# A nanobody against Trichinella LAMTOR5

## The starting interface

The starting design was a 117-residue nanobody set against the helices and strands of late endosomal/lysosomal adaptor and MAPK and MTOR activator 5 (LAMTOR5) from Trichinella. All structures and changes in binding described here came from computation, not measurement.

Target sequence: MEKLFLEKFSEICGSHGITGCLCADQQGLCVAANGDLTNKNTAEITRLYHLACTLDPNNGDKPKVLLEHGSESLFITQVDQLTVAFKR

Starting nanobody: QVQLVESGGGLVQSGDSLRLSCTASGRRASEFIMGWYRQAPGKRRELVADIDLTDSTNYADSVKGRFTISRDNTKDTVYLQMNSLKPEDTAVYYCNALDVFDIESYWGKGTQVTVSS

Backbone model:
Amino acid sequence: MEKLFLEKFSEICGSHGITGCLCADQQGLCVAANGDLTNKNTAEITRLYHLACTLDPNNGDKPKVLLEHGSESLFITQVDQLTVAFKR
Amino acid sequence: QVQLVESGGGLVQSGDSLRLSCTASGRRASEFIMGWYRQAPGKRRELVADIDLTDSTNYADSVKGRFTISRDNTKDTVYLQMNSLKPEDTAVYYCNALDVFDIESYWGKGTQVTVSS
Repeated sequence: MEKLFLEKFSEICGSHGITGCLCADQQGLCVAANGDLTNKNTAEITRLYHLACTLDPNNGDKPKVLLEHGSESLFITQVDQLTVAFKR
Repeated sequence: QVQLVESGGGLVQSGDSLRLSCTASGRRASEFIMGWYRQAPGKRRELVADIDLTDSTNYADSVKGRFTISRDNTKDTVYLQMNSLKPEDTAVYYCNALDVFDIESYWGKGTQVTVSS
């Protein structure tokens, strides 16, 4: 399960104009990071996603976060208990 | 289930223009990073252009200034305007939709573009 996901993650990481990517586990530890995102970004990204989860705590669906700043976008999601971020 | 249908390919002469369209069904085009890729015989599939959820675009160096990607989310359609076509642009052009949040991508069947000298 985790191996298949990391293959999809890696494929996207090298495509679609994505300049950085990061994946963190349930403990908030960096599992993978490439490009413009590094393990230093793990704490802020996981905290940001956690805060998004608190906005509707009774909703069973995981939030999808899009932050736009200047010409850059940051996408944060959760798949199979992993927090995943893509910078474009 | 997401389906992508390309149209607009054909045979044209060097210097001509073509406009490709890709219409998404099953889900809204606004949910995806939409893009065009191309593959010439014996070559790897390469990015031509894409447009994300914020309308930010990215282009391959070989097409900058000649090709323009745009999106009409009311029609769930992405367009590739191809101007000043060259024989080197001859390829099958594929539409791609990336769900960046569910980490899934979808491909169209492709449309042939042939540019003669």

Residues are numbered sequentially along each chain, not by an antibody scheme.

The nanobody's CDR3 lay across a largely hydrophobic surface. Its I103 sat among the target's F5, K8, I12, V79, V84 and F86, while F101 rested on the neighbouring strands and made a backbone hydrogen bond to the target's T77. Beside them, D102 and E104 formed salt bridges with the target's K64 and K8. The target's R88 was held by I33 of CDR1 and by D50, D52 and S56 of CDR2, and its loop residue H16 was surrounded by the binder's Y37, D50, N96 and L98.

## CDR2 and its neighbours

In trial 1, according to the structural model, D50E+T54G greatly decreased binding relative to the starting design. D50 had touched the target's H16 and paired with its R88, and T54 had rested against its E68. The variant could not be placed reliably, so its contacts were unknown. Glutamate keeps the charge but carries it farther out, and glycine removes a side chain and loosens the loop; either could have been responsible.

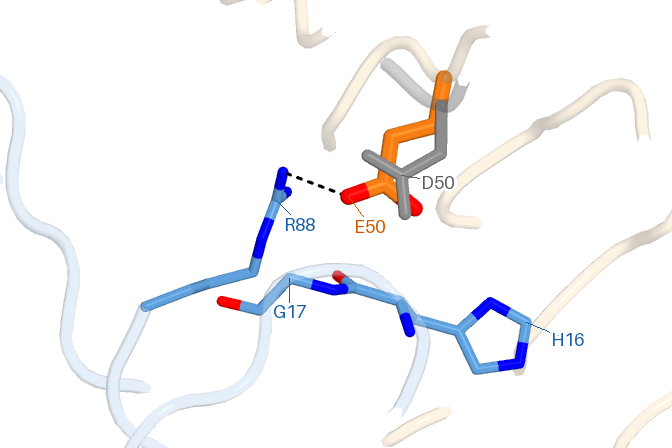
D50E beside the target's H16, G17 and R88, with the old side chain gray, the new one orange and target residues blue. Only one of the repeated predictions is pictured each time, with dashes for its possible hydrogen bonds; some don't hold up in repeat predictions, and the text doesn't count them.

Trial 2, L53E+L98P+V100I, was likely to be highly detrimental to binding compared with the current lead, still the starting design. The original side chains had all made nonpolar contacts with the target: L53 with F75, L98 with I12 and H16, and V100 with F75 and F86. No dependable pose emerged. A carboxylate against an aromatic ring and a proline constraining CDR3 were both plausible liabilities, and the milder isoleucine could not be judged separately.

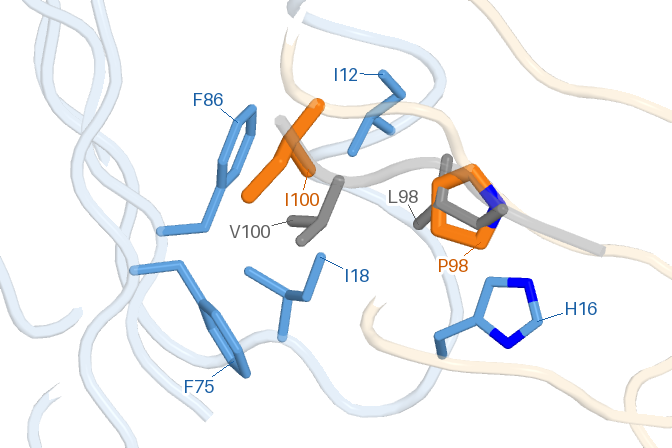
V100I and L98P near the target's I12, H16, F75 and F86.

Trial 3 gave mutant I33L+S56G, whose predicted binding was sharply diminished. Leucine kept the contact with the target's R88 and also reached H16, while glycine preserved the backbone hydrogen bond to R88. The binder's Y37 and T54 gained interactions too, although its V100 lost touch with the target's F86. These contacts did not explain so large a decline.

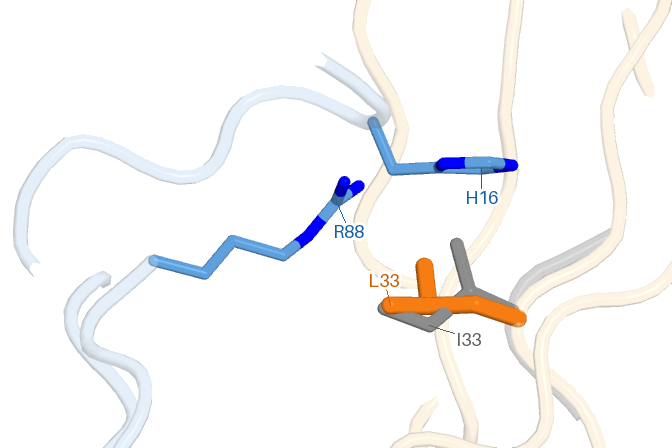
I33L with the target's H16 and R88.

## CDR3 between helix and strands

By the model's reckoning, the F101Y+I103M variant of trial 4 was a stronger binder than the starting design. Tyrosine retained the contacts of phenylalanine, added the target's I76 and formed a hydrogen bond to the backbone of its V65. Methionine kept all the neighbours of isoleucine and also reached the target's F9, suggesting that a longer, flexible chain filled this hydrophobic pocket more fully. The binder's Y37 lost its hydrogen bond to H16. The gain could not be divided between the two mutations, and both passed into the new current lead.

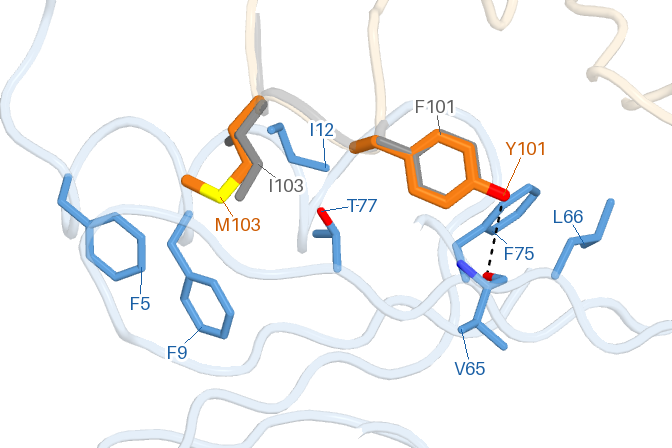
I103M and F101Y among the target's F5, F9, I12, V65, F75 and T77.

In trial 5, the structural model indicated that T54S+V100N+D102W severely decreased binding. In the current lead, T54 touched the target's L66 and hydrogen-bonded to its E68, V100 lay against its F75 and F86, and D102 only grazed its K64. The variant had no trustworthy placement. Asparagine may have been too polar for the two phenyl rings, but the loss of threonine's methyl group and the bulk of tryptophan were also possible causes.

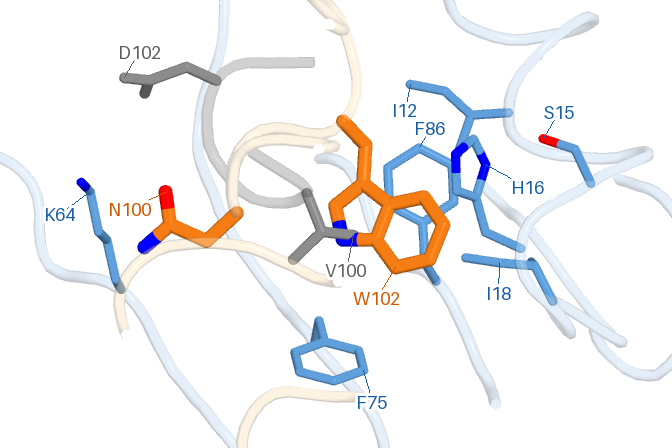
D102W and V100N, laid onto the earlier design's pose, near the target's K64, F75 and F86.

The L98F+D102P pair of trial 6 was likely to be very harmful to binding relative to the current lead. L98 had fitted against the target's I12 and H16, whereas D102 had made little contact. With no reliable pose, the cause remained open. A rigid ring might have crowded the space at position 98, or proline might have distorted the backbone between the well-embedded Y101 and M103.

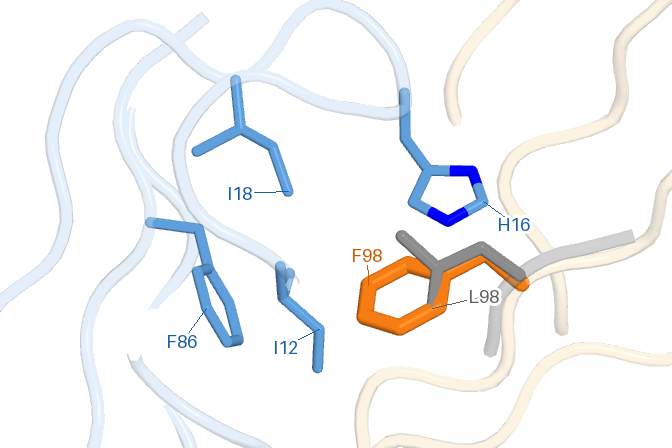
L98F beside the target's I12, H16, I18 and F86.

## Around the target's R88, E68 and H16

Trial 7 produced mutant I33E+D50S; modelled binding was greatly diminished. The mutations removed both a nonpolar contact and a salt bridge with the target's R88, and the position of the resulting nanobody was uncertain. An acid still lay near the arginine in principle, now at position 33, but the result suggested that nearby charge alone could not replace the original arrangement.

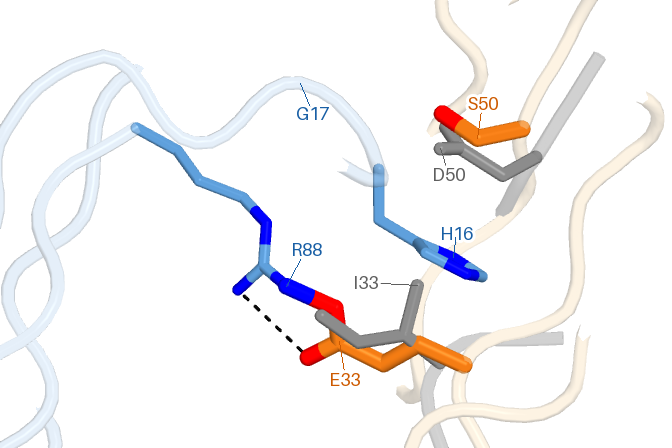
D50S and I33E near the target's H16, G17 and R88.

The model reckoned the T54N+T57Y variant of trial 8 a weaker binder than the current lead. Asparagine kept the hydrogen bond to the target's E68 but lost threonine's contact with L66. Tyrosine at position 57 only brushed R88, as threonine had. Farther away, the binder's Y101 lost its contacts with the target's V65 and I76, including the hydrogen bond, so a small shift along the strands may have contributed.

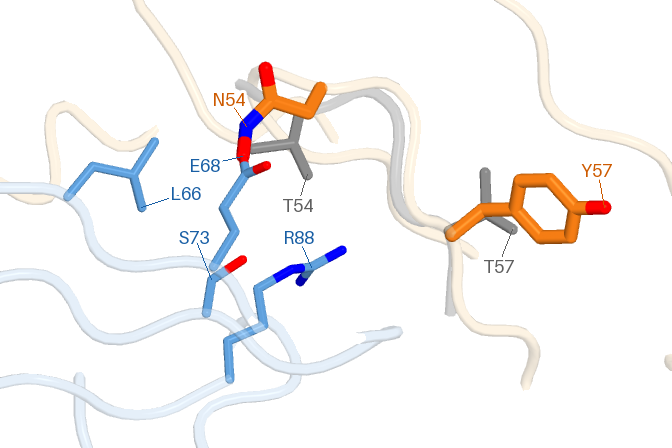
T54N and T57Y with the target's L66, E68, S73 and R88.

In trial 9, according to the structural model, D50L+N96L+L98M decreased binding by a wide margin. D50 had supplied a salt bridge to the target's R88, N96 a hydrogen bond to its H16, and L98 nonpolar contact with its I12 and H16. The model found no convincing arrangement for the variant. Leucine can make neither polar interaction, so the arginine and histidine may have been left without suitable partners.

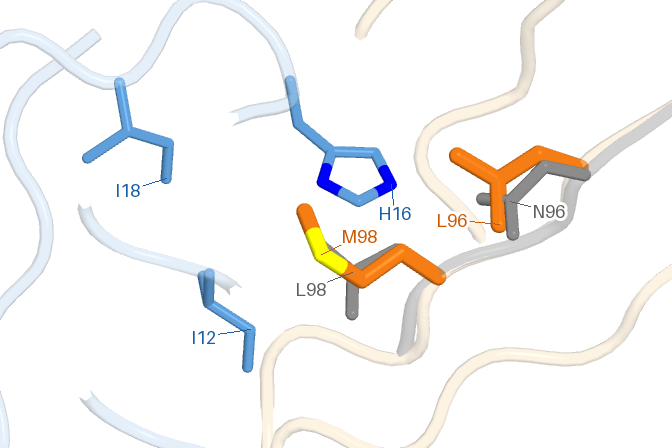
L98M and N96L, laid onto the earlier design's pose, near the target's I12, H16 and I18.

Trial 10, L98Q+E104N, was likely to be detrimental to binding relative to the current lead. Glutamine still lay against the target's I12 and H16, though with a more polar surface, and asparagine reduced the salt bridge with its K8 to a hydrogen bond. The binder's Y37 regained its bond to H16, but V100 lost the target's F86 and M103 lost its V84. Weaker charge pairing and looser CDR3 packing could both account for the decline.

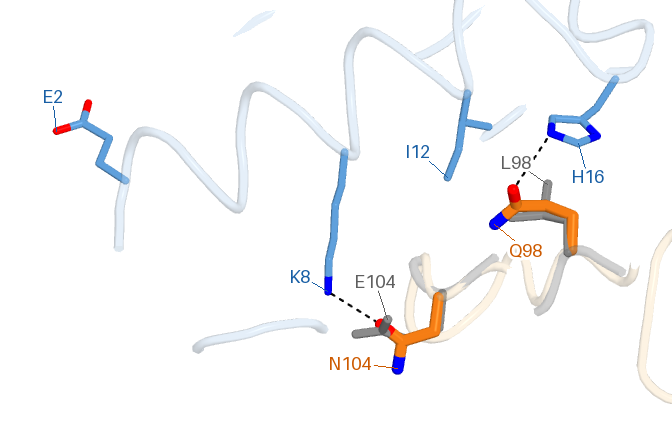
L98Q and E104N with the target's K8, I12 and H16.

Trial 11 gave mutant I33F+N58T, and predicted binding was enhanced. Where isoleucine had touched only the target's R88, phenylalanine spanned H16, I18, F75 and R88. Threonine turned a glancing contact at position 58 into a hydrogen bond with R88, and the binder's Y37, D50 and N96 all gained interactions with H16. The broad ring plausibly helped join the histidine and arginine sites, although its effect was not isolated. This variant became the current lead.

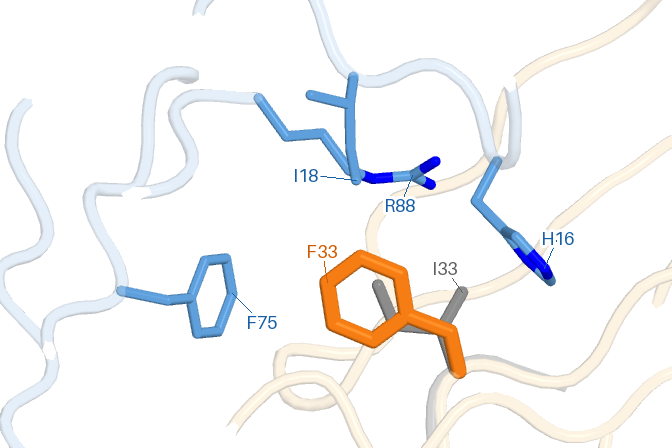
I33F among the target's H16, I18, F75 and R88.

## CDR1 and the sites on either side

By the model's reckoning, the F33W+N96Y+M103W variant of trial 12 was a far weaker binder than the current lead. F33 and M103 had been closely surrounded by target residues, and N96 had hydrogen-bonded to the target's H16. All three replacements were larger, and no credible pose was obtained. Crowding was a reasonable inference, but it could not be assigned to one site.

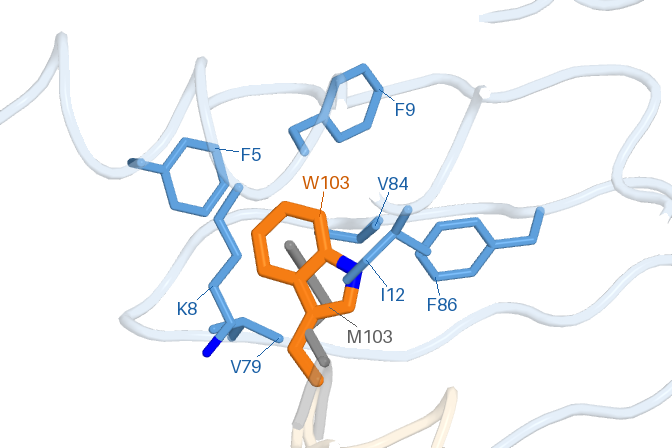
M103W with the target's F5, F9, I12, V79, V84 and F86.

In trial 13, the structural model had F33Y+S56G decreasing binding steeply. The variant's pose was too uncertain to interpret. Tyrosine would have brought a hydroxyl into the space bounded by the target's H16, I18, F75 and R88. However, S56G had also been present in trial 3, so added flexibility at a residue whose backbone bonded to R88 was another candidate.

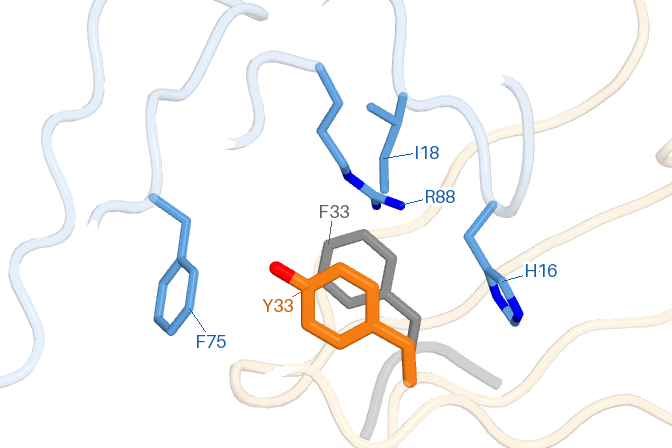
F33Y beside the target's H16, I18, F75 and R88.

Trial 14, M34T+D52A+Y101F, was likely to be beneficial for binding relative to the current lead. Threonine made only a faint contact with the target's H16, where methionine had made no steady one. Alanine gave up a salt bridge to R88, and the return to phenylalanine removed the I76 contact and the hydrogen bond to V65. The binder's F33 also lost the target's I18, Y37 its packing against H16, and T58 its bond to R88. In exchange, T54 reached the target's F75 and D102 recovered its salt bridge with K64.

The contacts did not readily explain the gain. Removing one of two neighbouring aspartates may have eased repulsion or the cost of burying charge. All three mutations were carried into the new current lead.

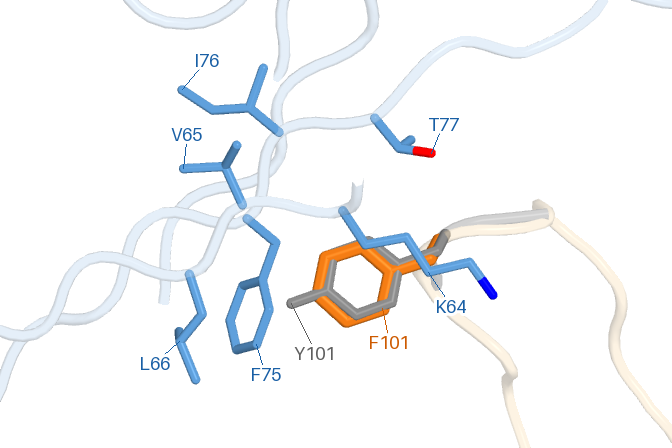
Y101F against the target's K64, V65, F75, I76 and T77.

Trial 15 produced mutant F33M+M103Y; computed binding was heavily diminished. Methionine at position 33 still touched the target's H16, F75 and R88. Tyrosine at position 103 kept every pocket contact and added hydrogen bonds to the backbone of the target's F5 and F9, while the binder's T54 lost F75. Little here accounted for the size of the loss, though a rigid ring may have strained the pocket, or methionine may have covered its site less well than phenylalanine.

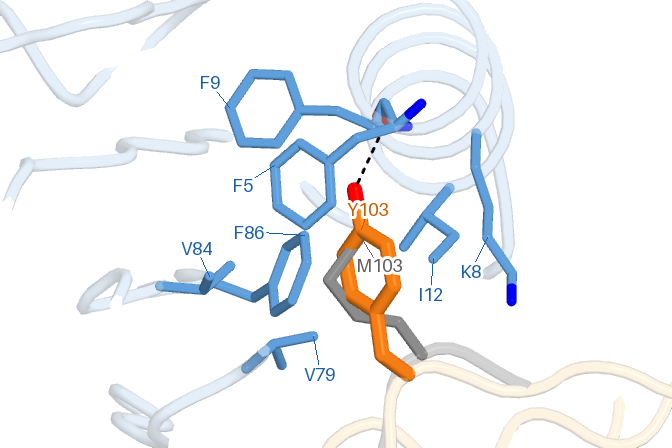
M103Y among the target's F5, K8, F9, I12, V84 and F86.

The model reckoned the F33I+A52D+S56N variant of trial 16 a much weaker binder than the current lead. Aspartate restored its salt bridge with the target's R88, and asparagine kept the backbone bond to that residue while reaching S71. Isoleucine, however, fell short of the target's H16. The binder's L47 and D50 also lost interactions with H16, and T54 lost the target's L66. Poorer enclosure of the histidine may have outweighed the extra charge pair.

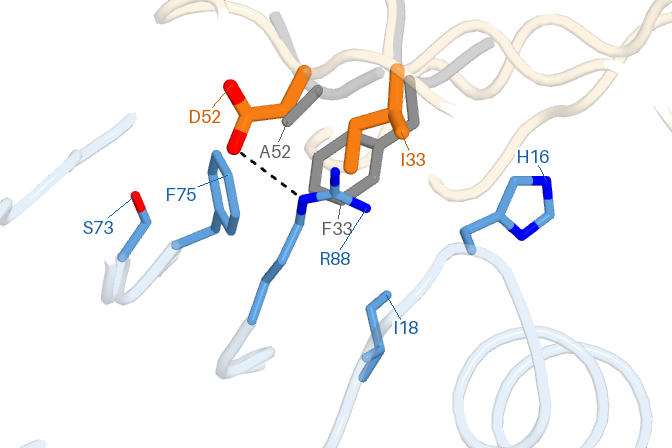
F33I and A52D with the target's H16, F75 and R88.

## The whole interface

The best design was that of trial 14, which differed from the start by I33F+M34T+D52A+N58T+I103M. Its modelled interface was confident, and its predicted binding was far better than that of the starting nanobody.

Final nanobody: QVQLVESGGGLVQSGDSLRLSCTASGRRASEFFTGWYRQAPGKRRELVADIALTDSTTYADSVKGRFTISRDNTKDTVYLQMNSLKPEDTAVYYCNALDVFDMESYWGKGTQVTVSS

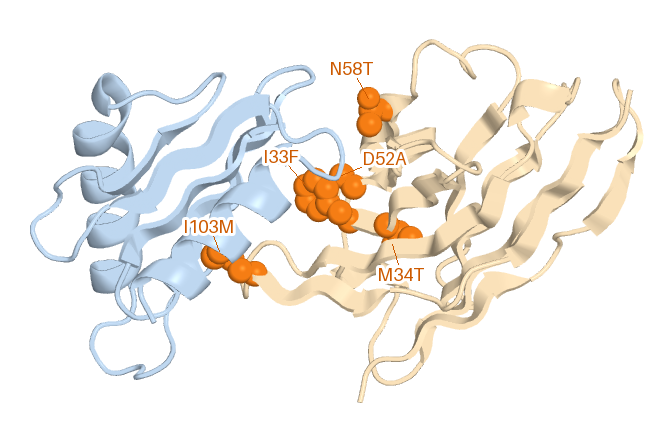
The final complex, with the target pale blue, the binder pale orange and side chains that differ from the start as orange spheres.

Because mutations always came in groups, the preferences at single positions remained inferences. In CDR3, the predictions favored flexible, nonpolar M103 in the pocket lined by the target's F5, F9, I12, V79, V84 and F86. They favored phenylalanine or tyrosine at 101, with its backbone bonded to the target's T77, aliphatic L98 and V100, and acids at 102 and 104 facing the target's K64 and K8.

Around the target's H16 and R88, they favored phenylalanine at binder position 33, supported by polar D50, S56 and N96, with L53 and T54 covering the adjoining strands. A second acid at 52 was dispensable. The predictions disfavored variants that replaced D50 or L98, put large aromatics at 103, or introduced proline into CDR3 or glycine into CDR2. Added hydrogen bonds and salt bridges were no dependable guide: this target appeared to want closely fitted nonpolar side chains, bordered by well-placed polar partners.